# Antibody Fv variants against a DUF771 domain-containing protein

A helical lysine stands out at the binding site of the target, a DUF771 domain-containing protein from Lactobacillaceae. The starting antibody fragment engages it through charge, hydrogen bonding and packing together.

Target sequence: MQELKIPNSNITVHFEKQVQLISTETIQQLENQSLLGRTWKVHDVAQRLNKGDNWVRKYILNNPRYLADFNQMEAEGTVWKPHGTSPWLFKATAFAQWLEDHMSEFQLNGNQK

Starting Fv: VH: QVQLVQSGAEVKKPGASVKVSCKASGYTFTSSYMHWVRQAPGQGLEWIGYINISFGDAYYNQKFKNRVTMTRDTSTSTAYMELSRLRSEDTAVYYCARDDGSGEDSSEIMDIWGQGTTLTVSS VL: DIQMTQSPSSLSASVGDRVTITCKASQSLDDTGESYLNWYQQKPGKAPKLLIYAASNLQSGVPSRFSGSGSGTDFTLTISPVQAEDFATYYCQQDWSLPYTFGAGTKLELK

The predicted pose of the binder on its target:
């Protein structure tokens, strides 16, 4: 249980659950960074890694080391390879986890740009 | 200056294998890809595949269906392409071409090429 | 595999002419505002030389009389004005998806 005293008053608010006061801007930032139900494009992957889009294409998406992983993820419906007019698409939750699992390899290959 | 120097011409019989070398200089070899491209006499260019030099992993055009192997030796800055079970249709000039994302725009691909290695496959 | 169709297969020109070569892909080469289409020049007995990358970007050291344009499936290489050293074969090539593929080439000949 949490309490908040309203400044310059004799009013105390009791919360039956633990709460935090968060600005509207912080809520919007958290929502924009939420992965659940989100599809990513190449640019989203690049922003997550603090890299350029073309770096991601060359050193991750077209890297022969990872092609079997992406084939498997496509079969599972978590990655969609480009075709026709459709670009690369990623299920953000699954692909974010894959990035985390491989991030140390990226550093060894690409301290570039 | 960036340079790719390939091994000399080869004459082989059908069923043999060939291994072409491509020695790189003047850039960071390990942060690049090496492409291999061939050109049959009087014909256009055909992409064989590429190798990530740092990892040593390669992608091969399925047209070559387990007849091609790409390797590299980072201590000598040399990439290799081996083609096995040679056929007369494999008669071509074989080029290596680098792909280095360290330039101003990482969208560049196959910006520097070797001089080519002529392979003749005949009975 | 993405098929790359070049036209014409050959053409004749004089020094000073404006020349246009086209390349058509069997599907779009666009992603996020970029087109994954490259142009190469090849002279007899020599390795290909990169001219244009990402459809319109001039490679370092390539003269400004070469220019690339287009998007989606339709791309153009323009040479204006043609110089004596420009008589060669020109190839387009896509790097949008594996396997990478080349057009069949366009031979530019002196009239």
């Amino acid at each position: 249980m949490q309490e908040l005293k309203i400044p310059n008053s004799n009013i105390t608010v009791h919360f039956e659950k633990q709460v935090q006061l968060i600005s509207t801007e912080t809520i919007q930032q958290l929502e924009n960074q939420s992965l659940l139900g989100r599809t990513w494009k190449v640019h989203d992957v690049a922003q997550r890694l603090n890299k350029g889009d073309n770096w991601v294409r060359k050193y991750i998406l077209n890297n022969p080391r990872y092609l079997a992983d992406f084939n498997q993820m496509e079969a599972e419906g978590t990655v969609w390879k480009p075709h026709g007019t459709s670009p690369w698409l990623f299920k953000a939750t699954a692909f974010a986890q894959w990035l985390e699992d491989h991030m140390s390899e990226f550093q060894l290959n690409g301290n570039q740009k | 200056q960036v340079q790719l120097v390939q091994s000399g011409a080869e004459v082989k019989k059908p069923g043999a294998s060939v291994k072409v070398s491509c020695k790189a200089s003047g850039y960071t070899f390990t942060s690049s890809y090496m492409h291999w491209v061939r050109q049959a006499p009087g014909q256009g260019l055909e992409w064989i595949g590429y190798i990530n030099i740092s990892f040593g992993d390669a992608y091969y055009n399925q047209k070559f269906k387990n007849r091609v192997t790409m390797t590299r030796d980072t201590s000598t800055s040399t990439a290799y392409m081996e083609l096995s079970r040679l056929r007369s249709e494999d008669t071509a000039v074989y080029y290596c071409a680098r792909d280095d994302g360290s330039g101003e725009d990482s969208s560049e691909i196959m910006d520097i090429w070797g001089q080519g290695t002529t392979l003749t496959v005949s009975s | 595999d993405i098929q790359m169709t070049q036209s014409p297969s050959s053409l004749s020109a004089s020094v000073g002419d404006r020349v246009t070569i086209t390349c058509k892909a069997s599907q779009s080469l666009d992603d996020t505002g970029e087109s994954y289409l490259n142009w190469y020049q090849q002279k007899p007995g020599k390795a290909p030389k990169l001219l244009i990358y990402a459809a319109s970007n001039l490679q370092s050291g390539v003269p400004s009389r070469f220019s690339g344009s287009g998007s989606g499936t339709d791309f153009t290489l323009t040479i204006s004005p043609v110089q004596a050293e420009d008589f060669a074969t020109y190839y387009c090539q896509q790097d949008w998806s594996l396997p990478y593929t080349f057009g069949a080439g366009t031979k530019l000949e002196l009239k």

Binder residues carry HC (heavy chain) or LC (light chain), and all others belong to the target. Numbering is sequential along each chain.

The lysine, Lys58, pairs with HC Asp99 and rests against HC Tyr33. Target Arg57 and Arg65 form salt bridges with LC Asp31 and HC Asp57, respectively. Every structure and outcome here is computed, with no input from binding experiments. Each design is built on and compared with the parent sequence, the best so far, which changes only where stated.

## Design 1

With tyrosine in place of HC Phe55 and tryptophan in place of LC Asp31, predicted binding is greatly reduced. The parent's phenylalanine lies against Asn63, Arg65 and Glu105, and its aspartate pairs with Arg57. Tryptophan cannot supply that charge, but the variant has no reliable pose to confirm a cause.

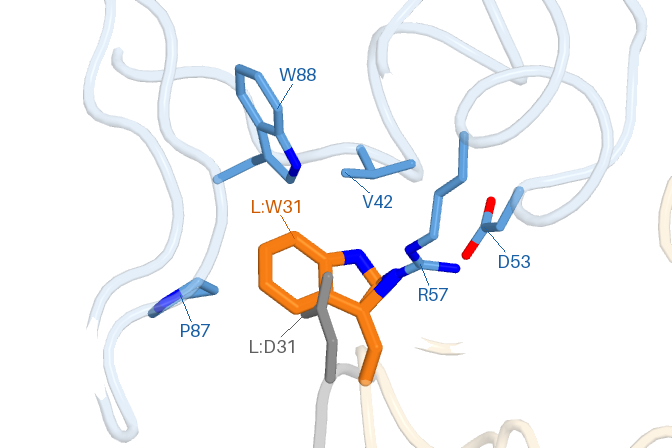
Tryptophan (orange) in place of LC Asp31 (gray), with target Arg57, Pro87 and Trp88 (blue). Throughout, dashed lines are the polar contacts of just the one model drawn; the text goes by what most predictions agree on, which may be fewer bonds.

## Design 2

Phenylalanine in place of HC Tyr33 and leucine in place of LC Trp96 leave predicted binding essentially unchanged. Without its hydroxyl, the ring loses a hydrogen bond to the Lys58 backbone but adds packing against Asn63. Leucine still meets Pro82, and its backbone bonds to Arg57. Gains and losses appear to balance.

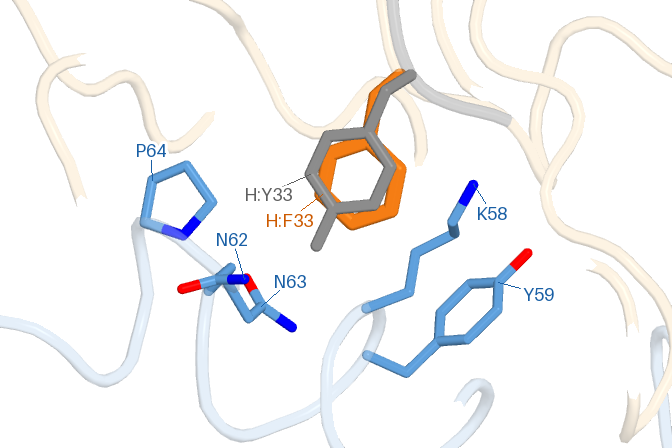
Phenylalanine in place of HC Tyr33, with target Lys58, Tyr59, Asn63 and Pro64.

## Design 3

Phenylalanine in place of HC Ser54, with isoleucine in place of HC Glu108, is predicted to diminish binding sharply. The serine has no stable partner, and the glutamate bonds to Lys58 through its backbone. The variant cannot be placed confidently, and these contacts do not explain why.

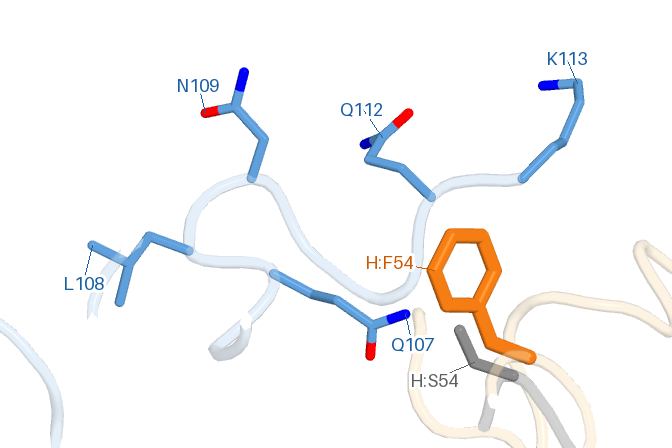
Phenylalanine in place of HC Ser54, with target Leu108, Asn109 and Gln112.

## Design 4

With asparagine in place of both HC Ser54 and HC Ser107, predicted affinity is higher. HC Asn54 only grazes Gln107. HC Asn107 keeps serine's hydrogen bond to target Asn54 and adds packing there, so its larger amide may account for the gain, although neither substitution is tested alone. This design becomes the parent sequence.

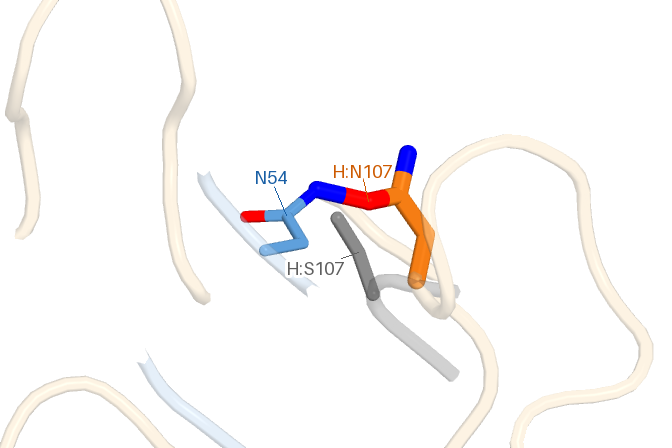
Asparagine in place of HC Ser107, with target Asn54.

## Design 5

Phenylalanine in place of HC Asp57 and isoleucine in place of HC Tyr59 make the modelled interface deteriorate severely. Phenylalanine touches Arg65 but cannot form the salt bridge, while isoleucine keeps Pro64 and loses Leu67. The binder shifts and HC Tyr50 releases Asn62 and Pro64, suggesting that the whole patch is disturbed.

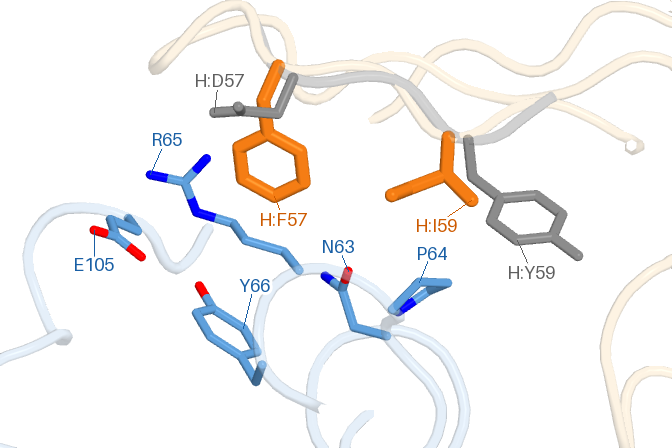
Phenylalanine in place of HC Asp57 and isoleucine in place of HC Tyr59, with target Pro64 and Arg65 and the parent overlaid on the new pose.

## Design 6

The design with phenylalanine in place of HC Tyr33 and serine in place of HC Asn107 is inferior by the score. Both positions keep their packing but lose hydrogen bonds, to the Lys58 backbone and target Asn54, respectively. New contacts with Asn63 apparently fail to compensate.

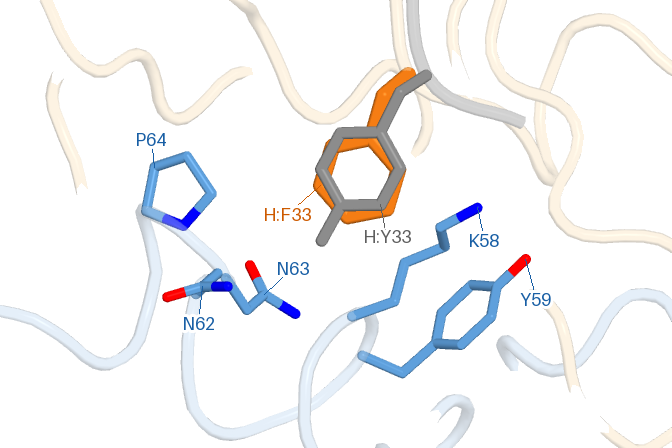
Phenylalanine in place of HC Tyr33, beside target Lys58, Tyr59 and Asn63.

## Design 7

Glutamate in place of HC Gly103 and threonine in place of LC Tyr36 give lower predicted affinity. The glutamate gains only a glancing contact with Asn111. Tyrosine both bonds to and packs against target Asn54 and Arg57, which the shorter threonine scarcely reaches. That lost reach is a plausible cause.

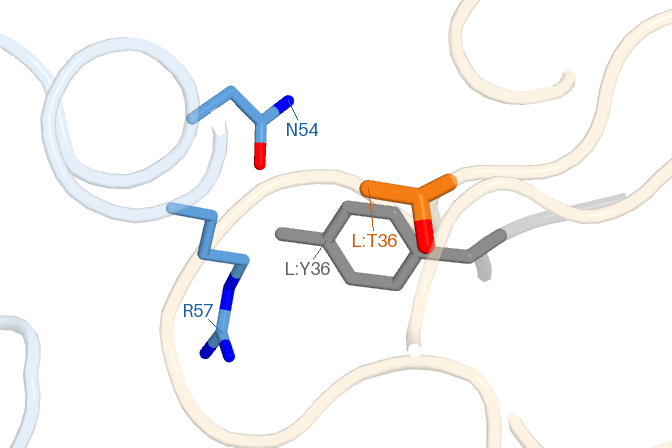
Threonine in place of LC Tyr36, with target Asn54 and Arg57.

## Design 8

With leucine in place of HC Phe55 and asparagine in place of HC Gly101, predicted binding is strongly reduced. No dependable pose emerges. Leucine may cover Arg65 and Glu105 less well than the ring, or asparagine may crowd Lys58 and target Tyr59, which glycine just brushes.

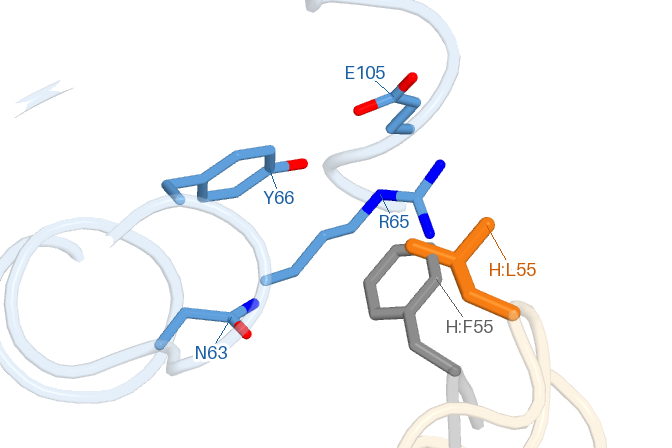
Leucine in place of HC Phe55, with target Arg65 and Glu105.

## Design 9

Phenylalanine in place of HC Tyr33, paired with aspartate in place of HC Ser106, is predicted to diminish binding. Both positions give up hydrogen bonds to Lys58, while the ring gains Asn63 and the aspartate meets target Asn54. Design 2 loses the same bonds without penalty, so they are an incomplete explanation.

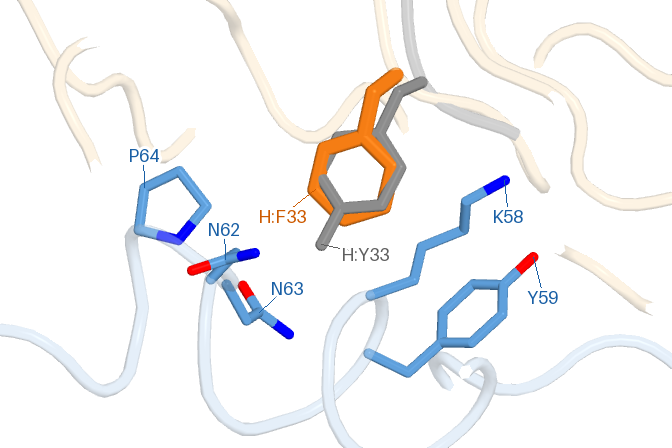
Phenylalanine in place of HC Tyr33, near target Lys58, Asn62 and Asn63.

## Design 10

Lysine in place of HC Tyr59 and valine in place of HC Gly101 yield a design far inferior by the score. Its binding geometry is uncertain. Lysine puts a charge where a ring covers nonpolar Pro64 and Leu67, and branched valine may restrict a loop that needs glycine's flexibility.

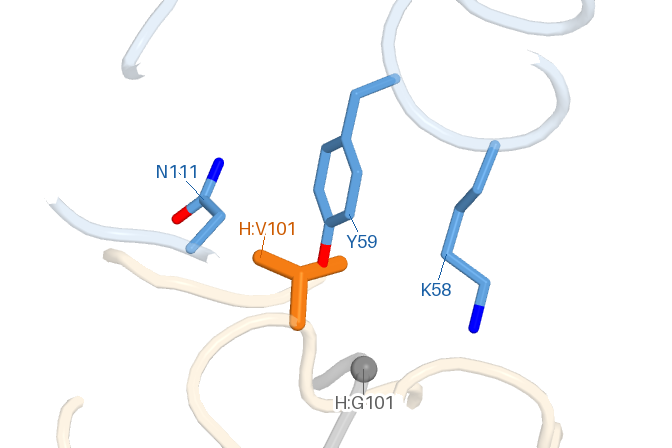
Valine in place of HC Gly101, overlaid on the parent's pose, with target Lys58 and Tyr59.

## Design 11

With phenylalanine in place of both HC Tyr33 and HC Asn54, the modelled interface improves. Where asparagine skims Gln107, HC Phe54 settles against Leu108, Asn109 and Gln112, and the first HC binding loop gains contacts with Gln112 and Lys113. HC Phe33 trades its hydrogen bond for packing against Asn63 and Pro64. Earlier designs containing HC Phe33 bring no gain, so the broad surface of HC Phe54 is the likelier contributor. Both substitutions enter the parent sequence.

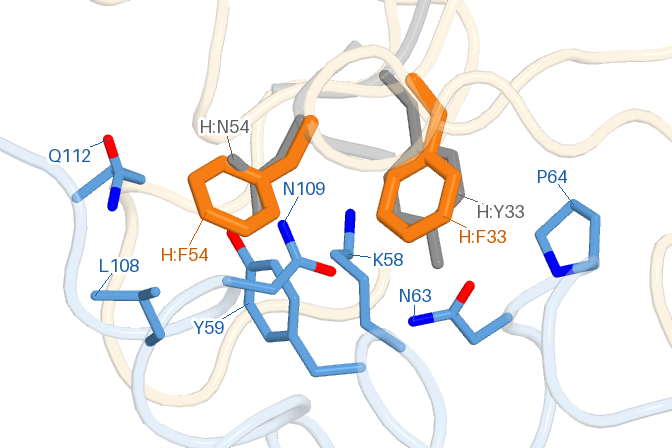
Phenylalanine in place of HC Tyr33 and HC Asn54, with target Lys58, Pro64, Leu108 and Gln112.

## Design 12

Methionine in place of HC Phe33 and glutamine in place of HC Asn107 give much lower predicted affinity. Methionine retains target Tyr59 and Asn63 but loses Lys58 and Pro64, perhaps because a flexible chain cannot cover the ring's footprint. Glutamine contacts target Asn54 much as asparagine does.

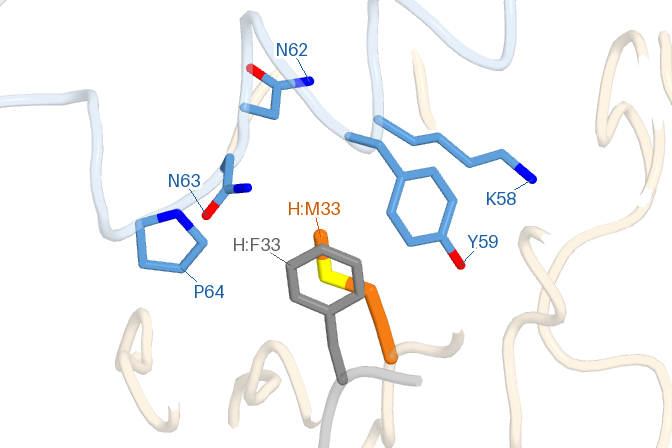
Methionine in place of HC Phe33, with target Lys58, Tyr59 and Pro64.

## Design 13

Isoleucine in place of HC Glu108 and leucine in place of LC Trp96 are predicted to boost binding. Isoleucine preserves the backbone bond to Lys58, and leucine keeps Pro82 while losing His83. The benefit may be indirect, since HC Gly103 now hydrogen-bonds to target Trp55 and Tyr59, and HC Asp105 to the Trp55 backbone. This becomes the parent sequence. It contains both residues introduced in design 3, so their effect seems to depend on the surrounding sequence.

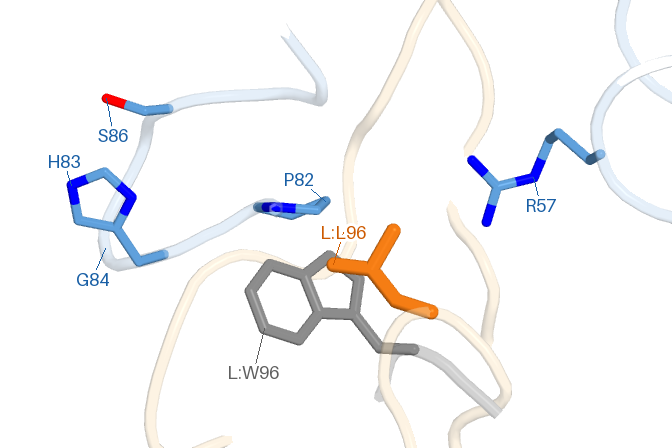
Leucine in place of LC Trp96, with target Pro82 and His83.

## Design 14

With glycine in place of HC Phe54 and tyrosine in place of LC Leu98, the modelled interface deteriorates drastically. Glycine has no side chain to offer Leu108, Asn109 and Gln112, and tyrosine may be too bulky beside Leu67. Without a trustworthy pose, both explanations remain tentative.

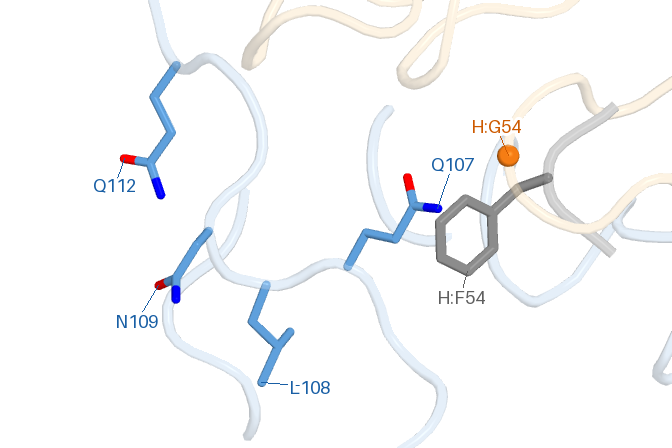
Glycine in place of HC Phe54, with target Leu108, Asn109 and Gln112.

## Design 15

Isoleucine in place of HC Phe33 and asparagine in place of HC Tyr59 greatly reduce predicted binding. Isoleucine loses Pro64, and asparagine exchanges Leu67 packing for a bond to the Asn62 backbone. The binder moves, and HC Tyr50 loses its own bond there. Polar contacts seem a poor exchange for these rings.

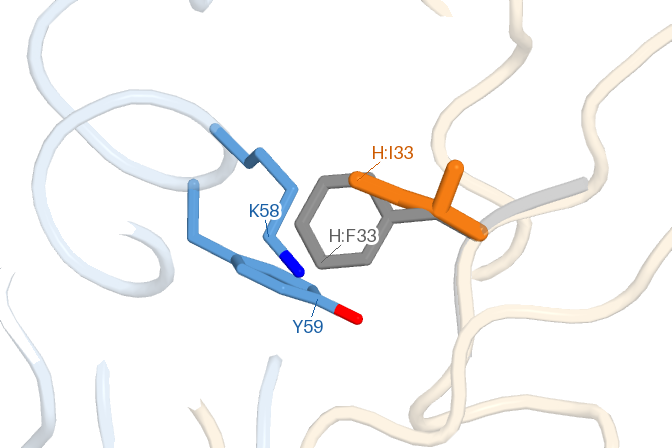
Isoleucine in place of HC Phe33, with target Lys58 and Tyr59 and the parent overlaid on the new pose.

## Design 16

The design carrying proline in place of LC Asp31 and threonine in place of LC Tyr100 is far inferior by the score. Its pose is unresolved. The parent's tyrosine only brushes Asn62, whereas the aspartate pairs with Arg57, touches Pro87 and bonds to the Trp88 backbone, so its removal is the more probable cause.

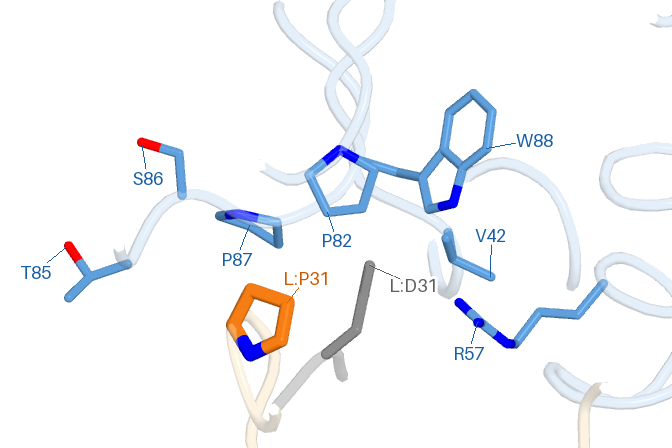
Proline in place of LC Asp31, overlaid on the parent's pose, with target Arg57, Pro87 and Trp88.

## Design 17

With alanine in place of HC Asp57 and phenylalanine in place of HC Gly101, predicted affinity is far lower. Alanine keeps the packing but forfeits the Arg65 salt bridge. The new ring reaches target Tyr59 and Asn109, which HC Phe33 and HC Phe54 respectively lose, suggesting competition for the same surface.

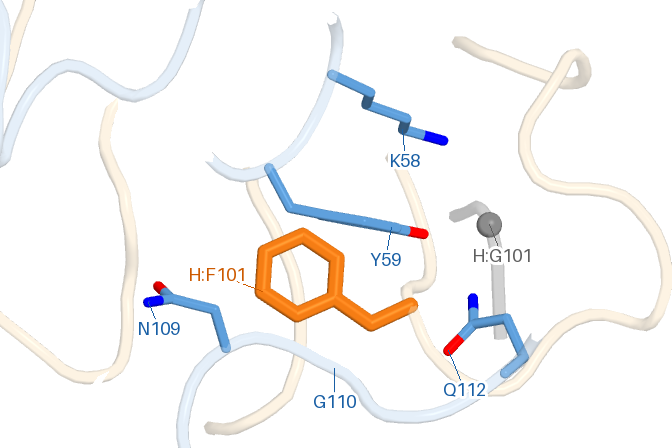
Phenylalanine in place of HC Gly101, with target Tyr59 and Asn109.

## What the predictions favor

Design 13 is the best of the series, with a confidently modelled interface and much higher predicted affinity than the start. It differs from the start by HC Phe33, HC Phe54, HC Asn107, HC Ile108 and LC Leu96.

Final Fv: VH: QVQLVQSGAEVKKPGASVKVSCKASGYTFTSSFMHWVRQAPGQGLEWIGYINIFFGDAYYNQKFKNRVTMTRDTSTSTAYMELSRLRSEDTAVYYCARDDGSGEDSNIIMDIWGQGTTLTVSS VL: DIQMTQSPSSLSASVGDRVTITCKASQSLDDTGESYLNWYQQKPGKAPKLLIYAASNLQSGVPSRFSGSGSGTDFTLTISPVQAEDFATYYCQQDLSLPYTFGAGTKLELK

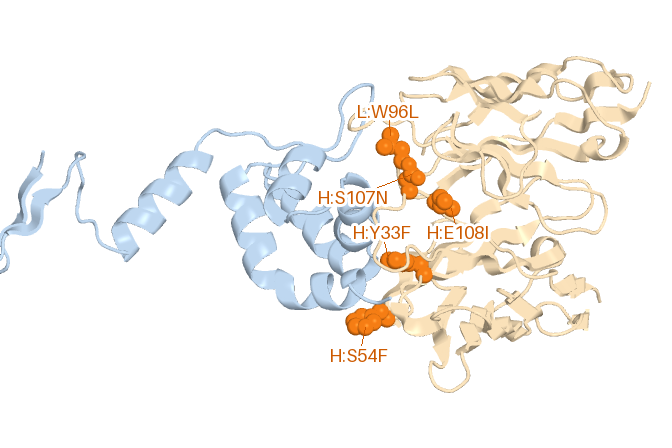
The final complex, with the target pale blue, the binder pale orange and side chains that differ from the start as orange spheres.

The predictions favor carboxylates opposite the target's basic helical residues: LC Asp31 for Arg57, HC Asp57 for Arg65 and, though never varied, HC Asp99 for Lys58. They also favor aromatic packing, with HC Phe33 across target Lys58, Tyr59 and Pro64, HC Phe54 on Leu108, Asn109 and Gln112, HC Phe55 beside Arg65, and HC Tyr59 on Leu67. Around target Asn54, polar side chains with enough reach, LC Tyr36 and HC Asn107, fare best. HC Ile108 binds through its backbone and needs no charge, and LC Leu96 suffices against Pro82.

Because substitutions come in pairs, these preferences are inferences. On that basis, the predictions argue against removing the salt bridges, replacing those rings with nonaromatic side chains, or adding bulk at HC Gly101.